The target is a bacterial DUF7718 domain-containing protein.

Target sequence: MRKKKRKQKSRVNSDKRLTQYNLSTNNRITYVYEHLPNKNTTEIICVSLDIKIIDDWVTIIYYDSHHSGILHRHTRIAYNDDADIVDYDRVKRKGTWNKLLHWAIEDIKNNYLWYKRKFLRLNKPLLKDIEVEEY

Starting nanobody, numbered sequentially along the chain like the target: QVQLQESGGGLVQAGGSLRLSCAVSGITANEYYNYWYRQAPGKQRELVAIILFGGVKNYADSAKGRFTISRDNTKNTVYLQMDNLKPEDTAVYYCNALSTRGDYWGQGTQVTVSS

Structure prediction before any mutation:
């Protein structure tokens, strides 16, 4: 029986998973988490709410945990900002990573129209001539 | 089928700049998140930057203020502009595209910053 060739070490060792589904036709949730084998941990990398504007998906809310292991929420304020999203994270939560991931997903699922309406109101001058479907 | 090709690495003096490129084929721009990672010899891989849908960006603390991730959707190409480079930035830099279909990696490009 021929001995199997030993698998080459991967370029970067990662166990990331991305899940994405529509909350409605023009609104979707994406979440990514990663298990790092050498840390024996699972971390939330992001949970995001995307809304469709014209032909583009635009992230308006995202949670991440890559800073100090605390879940943070980032809120996009300006539609036309070509630089990094301008936000202020006002939510800091402790808990197990699974509980934090679940909490962030449920927050978006339950509140996405509220987040969307707030974003559209803040950007009304830029979007007044653009039809943005609610669902 | 999905392929990522990095370019733009090389040798640069401390304080200099490089621009890395990652050409992506086999998957469209609105179907994946892009990451830049780096790995120095004997060290663990570390996240450098991420670009989400609609151009939302985030950076590791070591990269903030010096590195800029960007994306050209018409060329399906992701960039990492690295300014004010330091010897500590010496590493192999990897492009990563993460989608519902899979987790795709480039071969890496060497960046070497001399004192």
């Amino acid at each position: 029986m021929r001995k199997k060739k030993r698998k080459q070490k991967s370029r970067v060792n990662s166990d990331k998973r991305l899940t994405q589904y529509n909350l409605s036709t023009n609104n979707r949730i994406t979440y990514v988490y990663e298990h790092l084998p050498n840390k024996n941990t699972t971390e939330i990398i992001c949970v995001s709410l995307d809304i469709k504007i014209i032909d583009d998906w635009v992230t308006i809310i995202y949670y991440d945990s890559h800073h100090s292991g605390i879940l943070h929420r980032h809120t996009r304020i300006a539609y036309n900002d070509d630089a990094d999203i301008v936000d202020y994270d006002r939510v800091k939560r402790k808990g197990t990573w699974n509980k934090l991931l679940h909490w962030a997903i449920e927050d978006i699922k339950n509140n996405y129209l509220w987040y969307k309406r707030k974003f559209l109101r803040l950007n009304k001058p830029l979007l007044k001539d653009i039809e943005v479907e609610e669902y | 089928q999905v392929q990522l090709q990095e370019s733009g690495g090389g040798l640069v003096q401390a304080g200099g700049s490089l621009r890395l490129s990652c050409a992506v084929s086999g998957i469209t721009a609105n179907e994946y998140y892009n990451y830049w990672y780096r790995q120095a010899p004997g060290k663990q891989r570390e996240l450098v930057a991420i670009i989400l849908f609609g151009g939302v960006k985030n950076y590791a603390d070591s990269a903030k203020g010096r590195f800029t991730i960007s994306r050209d959707n018409t060329k399906n190409t992701v960039y990492l502009q690295m300014d004010n480079l330091k010897p500590e930035d010496t590493a192999v830099y990897y492009c990563n595209a993460l989608s519902t279909r899979g987790d795709y990696w480039g071969q890496g490009t060497q960046v070497t910053v001399s004192s």

All structures and binding outcomes described here are computed predictions, not measurements.

With N34F + K57T + N58K + D103N in place, the binder is predicted to bind far worse than the starting design, which serves as the baseline. In that design, N58 in CDR2 rests against target Y62 and H66 and hydrogen-bonds to target D64, while the other mutated residues make little or no contact. A long lysine may be unable to reproduce the close fit of asparagine. However, the mutant has no reliable docked structure, and the loss cannot be assigned to any one mutation.

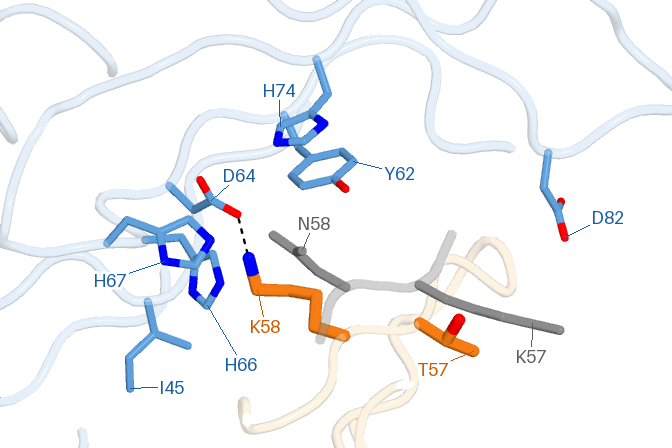
N58K and K57T near target Y62, D64, H66 and D82, with old side chains in gray, new ones in orange and target residues in blue. Here and below, any dashes link polar atoms that lie close in one sampled model; only those that persist from model to model count as bonds in the text.

L98F, applied to the baseline, yields a much looser binder in the prediction. L98 in CDR3 lies against target K16, L18 and V32, and with phenylalanine there no dependable binding arrangement emerges. Both side chains are hydrophobic, so the likely problem is shape: a broad, rigid ring may not fit where a branched leucine does.

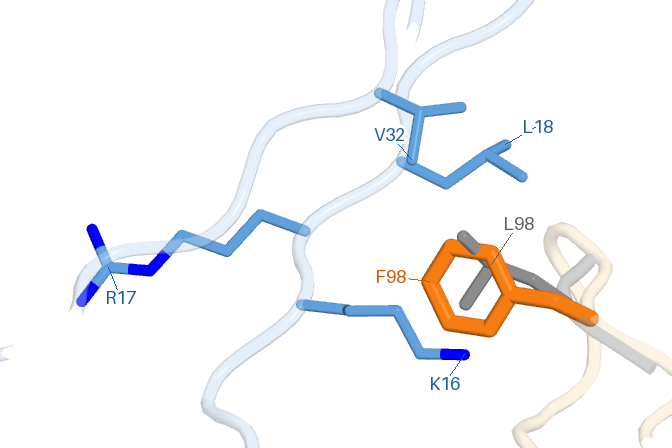
L98F beside target K16, R17, L18 and V32.

With the combination L52I + L98F + T100A + D103S, the predicted complex weakens greatly and again has no well-defined structure. L52 in CDR2 normally contacts target T59 and Y62, whereas T100 and D103 in CDR3 only graze the target. Since L98F alone causes a large loss, this mutant says little about the other mutations.

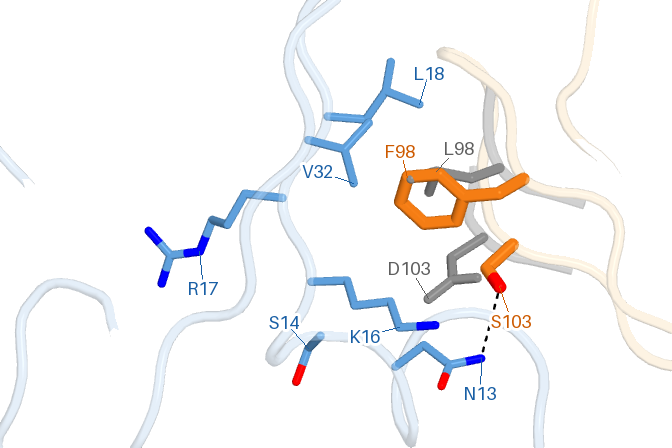
L98F and D103S near target S14, K16, L18 and V32.

Following N30H + Y33D + G55R + N58G, the modelled complex is far less stable, and the binder cannot be placed with confidence. N30 and G55 are peripheral, but Y33 in CDR1 covers target L18, T30, V32 and C46 and hydrogen-bonds to target S48. Aspartate would bring a charge to this largely nonpolar patch, and glycine at 58 removes another contacting side chain. Either could be costly, though their effects are not separated.

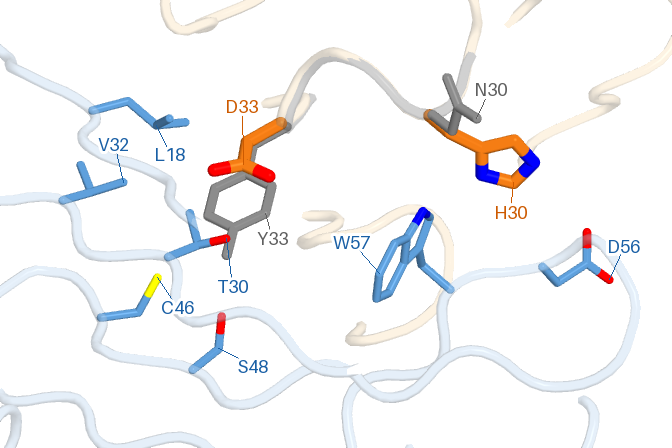
Y33D and N30H laid onto the baseline pose, near target L18, T30, V32, C46, S48 and D56.

With Y35F in place, the binder is predicted to bind far better, and this mutant becomes the baseline. Y35 in CDR1 contacts target I45. Phenylalanine keeps that contact and also lies against target K16, as does the binder's framework residue Y37. Only a hydroxyl group has been removed, which suggests that a plain nonpolar ring fits better beside the isoleucine and the hydrocarbon stem of the lysine.

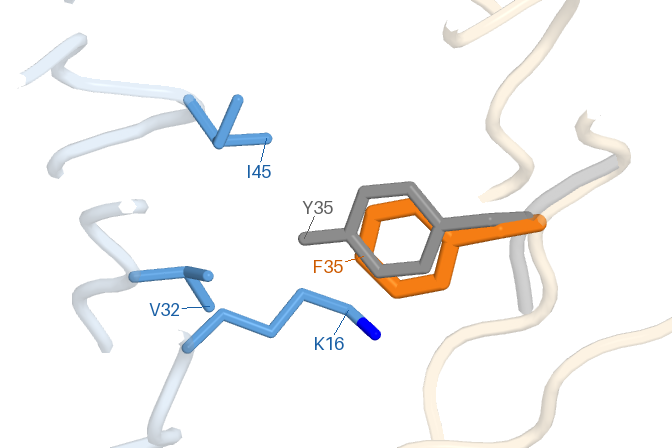
Y35F beside target K16, V32 and I45.

L52M + V56A + R101E + D103N yields a tighter predicted binder, and all four mutations are carried forward. In CDR2, M52 reaches target T59 as well as Y62, the leucine's partner in the preceding baseline. The smaller A56 keeps target T59 but gives up Y62, R76 and I85. In CDR3, N103 loses the salt bridge that aspartate makes with target K16, and position 101 has no lasting contact before or after.

The binder also shifts, and K57 gains a backbone hydrogen bond to target Y62. Better seating of CDR2 may outweigh the lost contacts, but no single mutation can be credited.

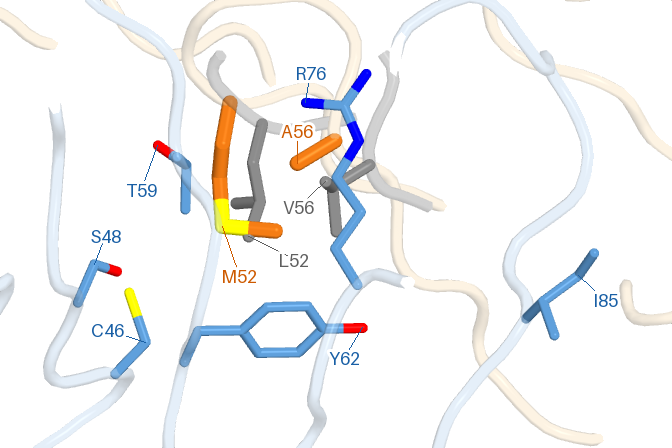
V56A and L52M near target T59, Y62, R76 and I85.

Owing to Y33H, the predicted complex weakens, and the baseline is kept. Histidine retains only the contact with target L18, losing target T30, V32 and C46 and the hydrogen bond to S48. The binder moves and CDR2 rearranges its contacts, with M52 now touching target C46. The smaller, more polar ring apparently cannot span the patch that tyrosine covers.

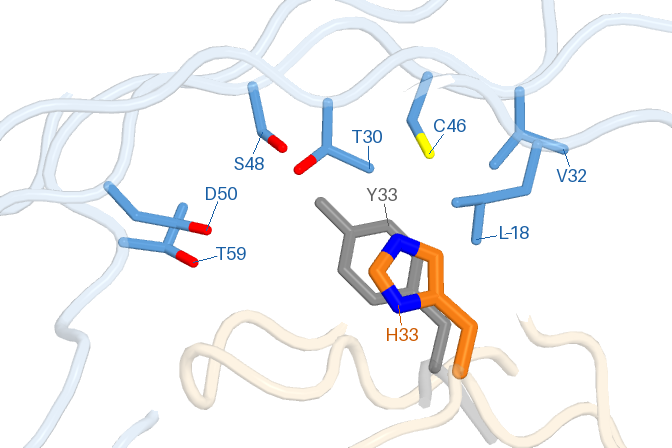
Y33H near target L18, T30, V32, C46 and S48.

Following F35E, the modelled complex is far less stable. Glutamate forms a salt bridge with target K16 where phenylalanine simply lies against it. Yet the binder shifts, the backbone hydrogen bond between F53 and target T59 gives way to bonds from G54, and T100 leaves target Q20. Taken with Y35F, this suggests that position 35 favors a nonpolar surface, and that a charge pair does not repay the loss of the ring.

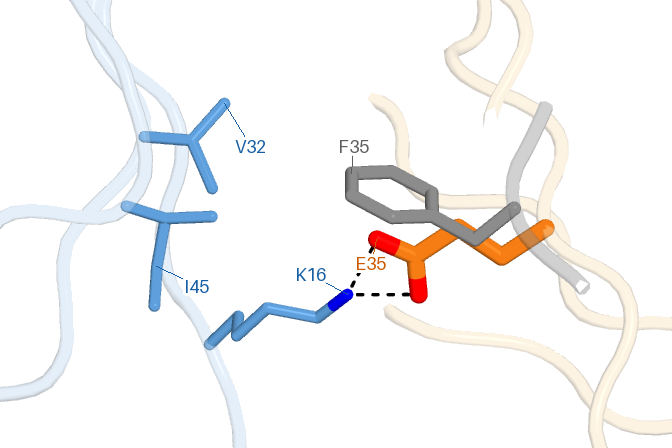
F35E beside target K16, V32 and I45.

With Y33P in place, the binder is predicted to bind far worse. Proline, like histidine, keeps only target L18 among the tyrosine's partners. As the binder repositions, M52 trades target Y62 for C46, and T100 loses target Q20. The larger penalty may arise because proline also constrains the CDR1 backbone, in addition to lacking the reach and hydroxyl of tyrosine.

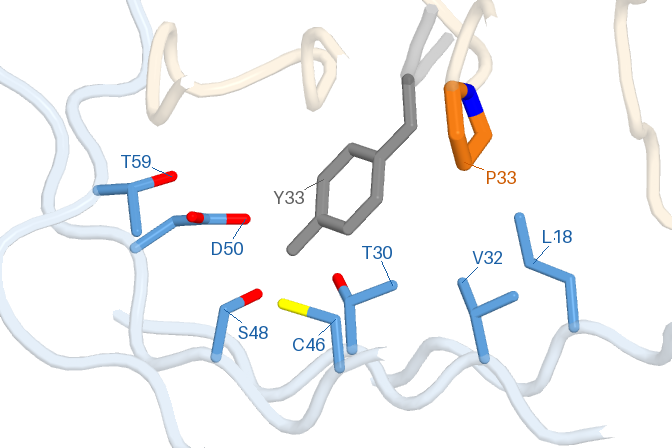
Y33P near target L18, T30, V32, C46 and S48.

G55Y yields a tighter binder in the prediction and becomes the new baseline. Glycine at this CDR2 position only brushes target R76, whereas tyrosine lies along the target loop formed by Y79, N80 and D81. With the accompanying shift, A56 meets target I77 and K57 hydrogen-bonds to the backbone of target D81, although G54 loses its bond to target R76. The gain probably comes from engaging a surface that glycine cannot reach.

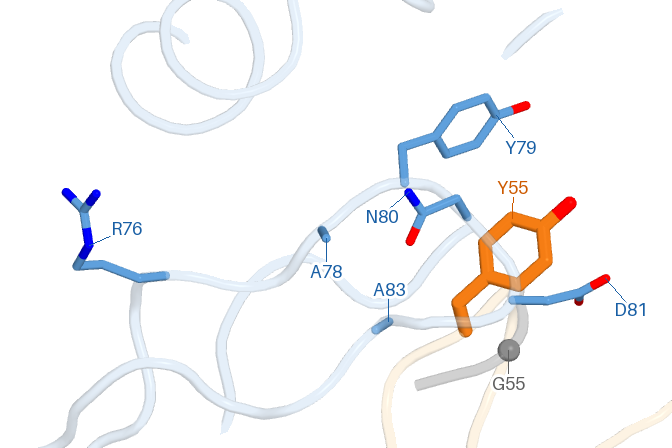
G55Y beside target R76, Y79, N80 and D81.

With N58T, the predicted complex holds about as well as before, so the baseline keeps asparagine. Threonine preserves both the contact with target Y62 and the hydrogen bonds to target D64 and H66. Its hydroxyl appears to be an adequate substitute for the amide. The bond from K57 to target D81 disappears without evident cost.

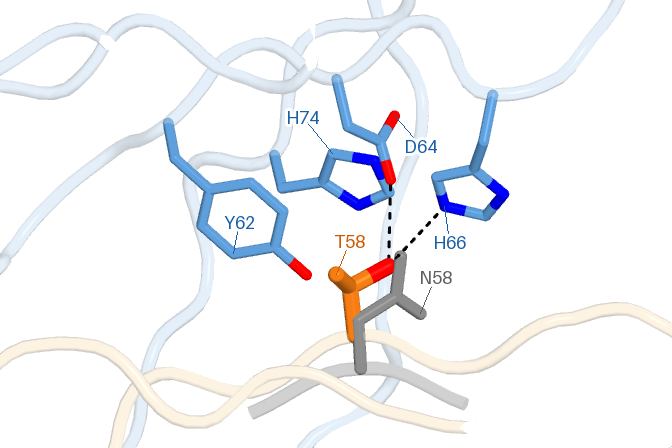
N58T near target Y62, D64, H66 and H74.

Following N58A, the modelled complex is less stable. Alanine still touches target Y62 but cannot hydrogen-bond to target D64 or H66. The binder shifts and gains contacts at target D82 and H67, while F53, Y55 and A56 lose target T30, Y79 and I77, respectively. The contrast with threonine suggests that a small polar side chain here helps hold CDR2 in position.

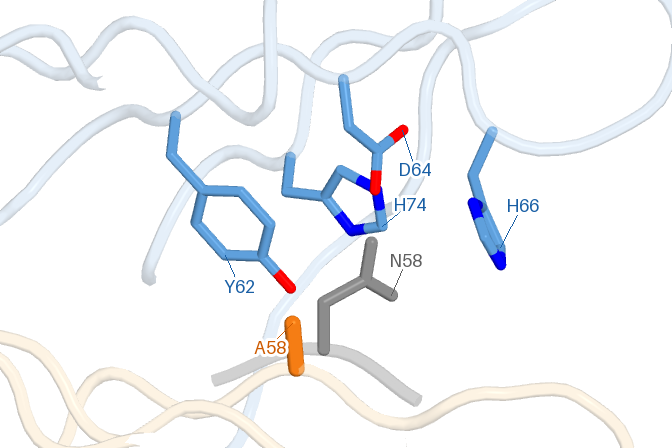
N58A near target Y62, D64, H66 and H74.

With F35Y + F53P + G54M + T100L in place, the binder is predicted to bind far worse, and no trustworthy docked structure results. In the baseline, F53 contacts target T30, D50 and V58 and pairs its backbone with that of target T59. Proline lacks both the aromatic ring and the backbone NH, so it could disrupt this arrangement. The mutant also reverses the favorable Y35F, adds bulk at G54 beside target W57, and alters the residue facing target Q20, so the cause remains unresolved.

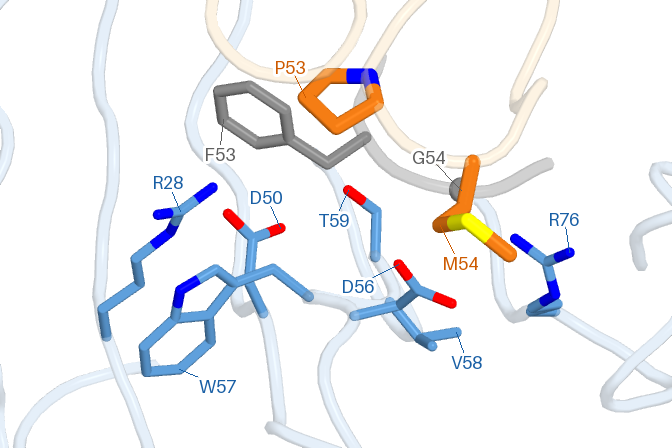
F53P and G54M near target D50, W57, V58 and T59.

I50L yields a binder whose predicted affinity is about that of the baseline, and it is not adopted. I50 in CDR2 has only a glancing contact with target C46, and leucine has no persistent contact. Exchanging similar hydrophobic residues at the margin of the interface seems to matter little.

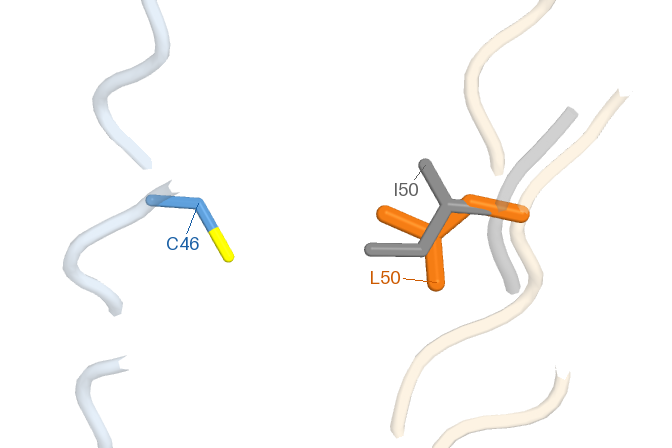
I50L near target C46.

With N103Q, the predicted complex stays about as strong, and asparagine is retained. N103 hydrogen-bonds to the backbone of target S14, while the longer glutamine instead rests against target K16 and hydrogen-bonds to it. One polar interaction appears to replace another of similar value.

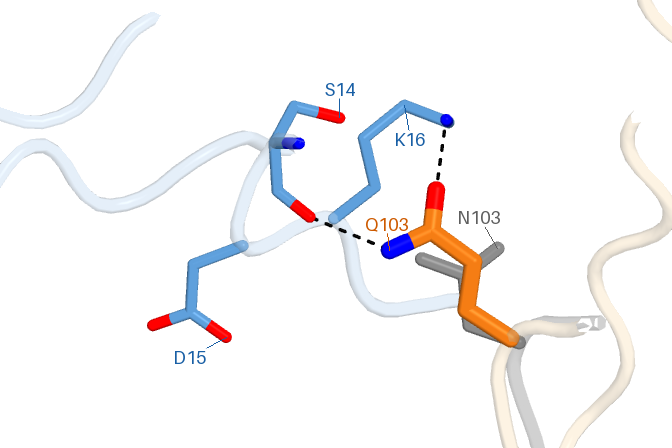
N103Q beside target S14, D15 and K16.

Following Y55W, the modelled complex is about equally stable, and the baseline keeps tyrosine. Tryptophan covers the same target residues, Y79, N80 and D81, while K57 loses its bond to the backbone of target D81. Either aromatic side chain seems to serve, and the larger one finds no additional partner.

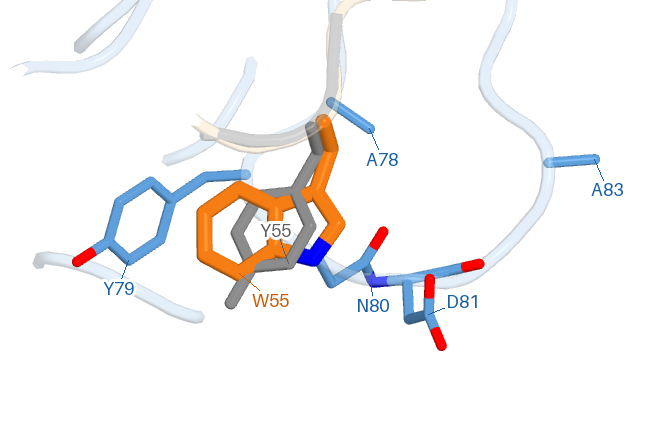
Y55W beside target Y79, N80 and D81.

With T100S in place, the binder is predicted to bind about the same, so the baseline is unchanged. Threonine contacts target Q20, whereas serine, lacking its methyl group, only skims target L18 and Q20. That contact therefore appears to contribute little.

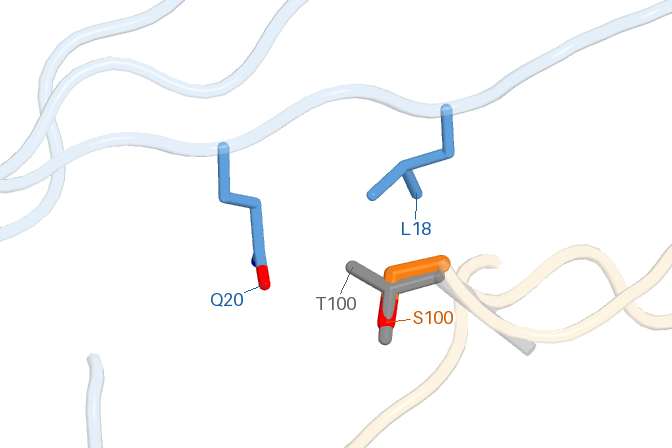
T100S near target L18 and Q20.

The best design overall carries Y35F + L52M + G55Y + V56A + R101E + D103N. It is predicted to bind far better than the starting nanobody, with a confidently modelled interface.

Final sequence: QVQLQESGGGLVQAGGSLRLSCAVSGITANEYYNFWYRQAPGKQRELVAIIMFGYAKNYADSAKGRFTISRDNTKNTVYLQMDNLKPEDTAVYYCNALSTEGNYWGQGTQVTVSS

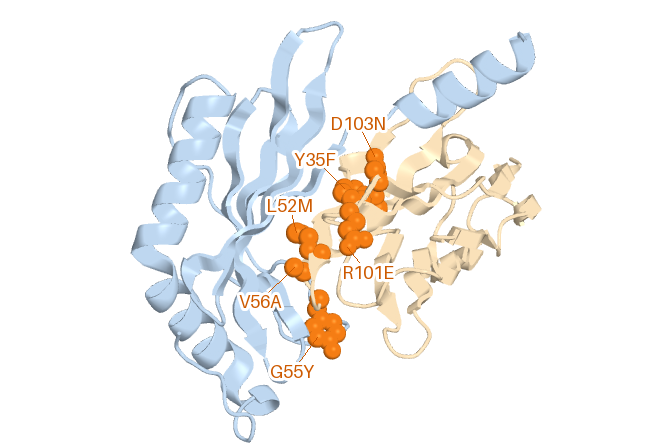
The final complex, with the target in pale blue, the binder in pale orange and side chains that differ from the start as orange spheres.

The predictions favor a binder that covers the target's strands with closely fitting, largely nonpolar side chains. Tyrosine at 33 spans target L18, T30, V32 and C46 and bonds to S48. Phenylalanine at 35 and leucine at 98 lie against target K16, which also hydrogen-bonds to the binder's Y37 and N96.

In CDR2, the favored design keeps F53 paired through its backbone with target T59. It has an aromatic residue at 55, tyrosine or tryptophan, against the target's Y79–D81 loop, and a small polar residue at 58, asparagine or threonine, for target D64 and H66. M52 and A56 contact target T59 and Y62, although their benefit is seen only as part of a group. Positions 50, 100 and 103 tolerate the conservative changes tried.

The predictions disfavor histidine or proline at 33, phenylalanine at 98 and alanine at 58. They also disfavor a hydroxyl or a negative charge at 35, even when that charge forms a salt bridge with the target.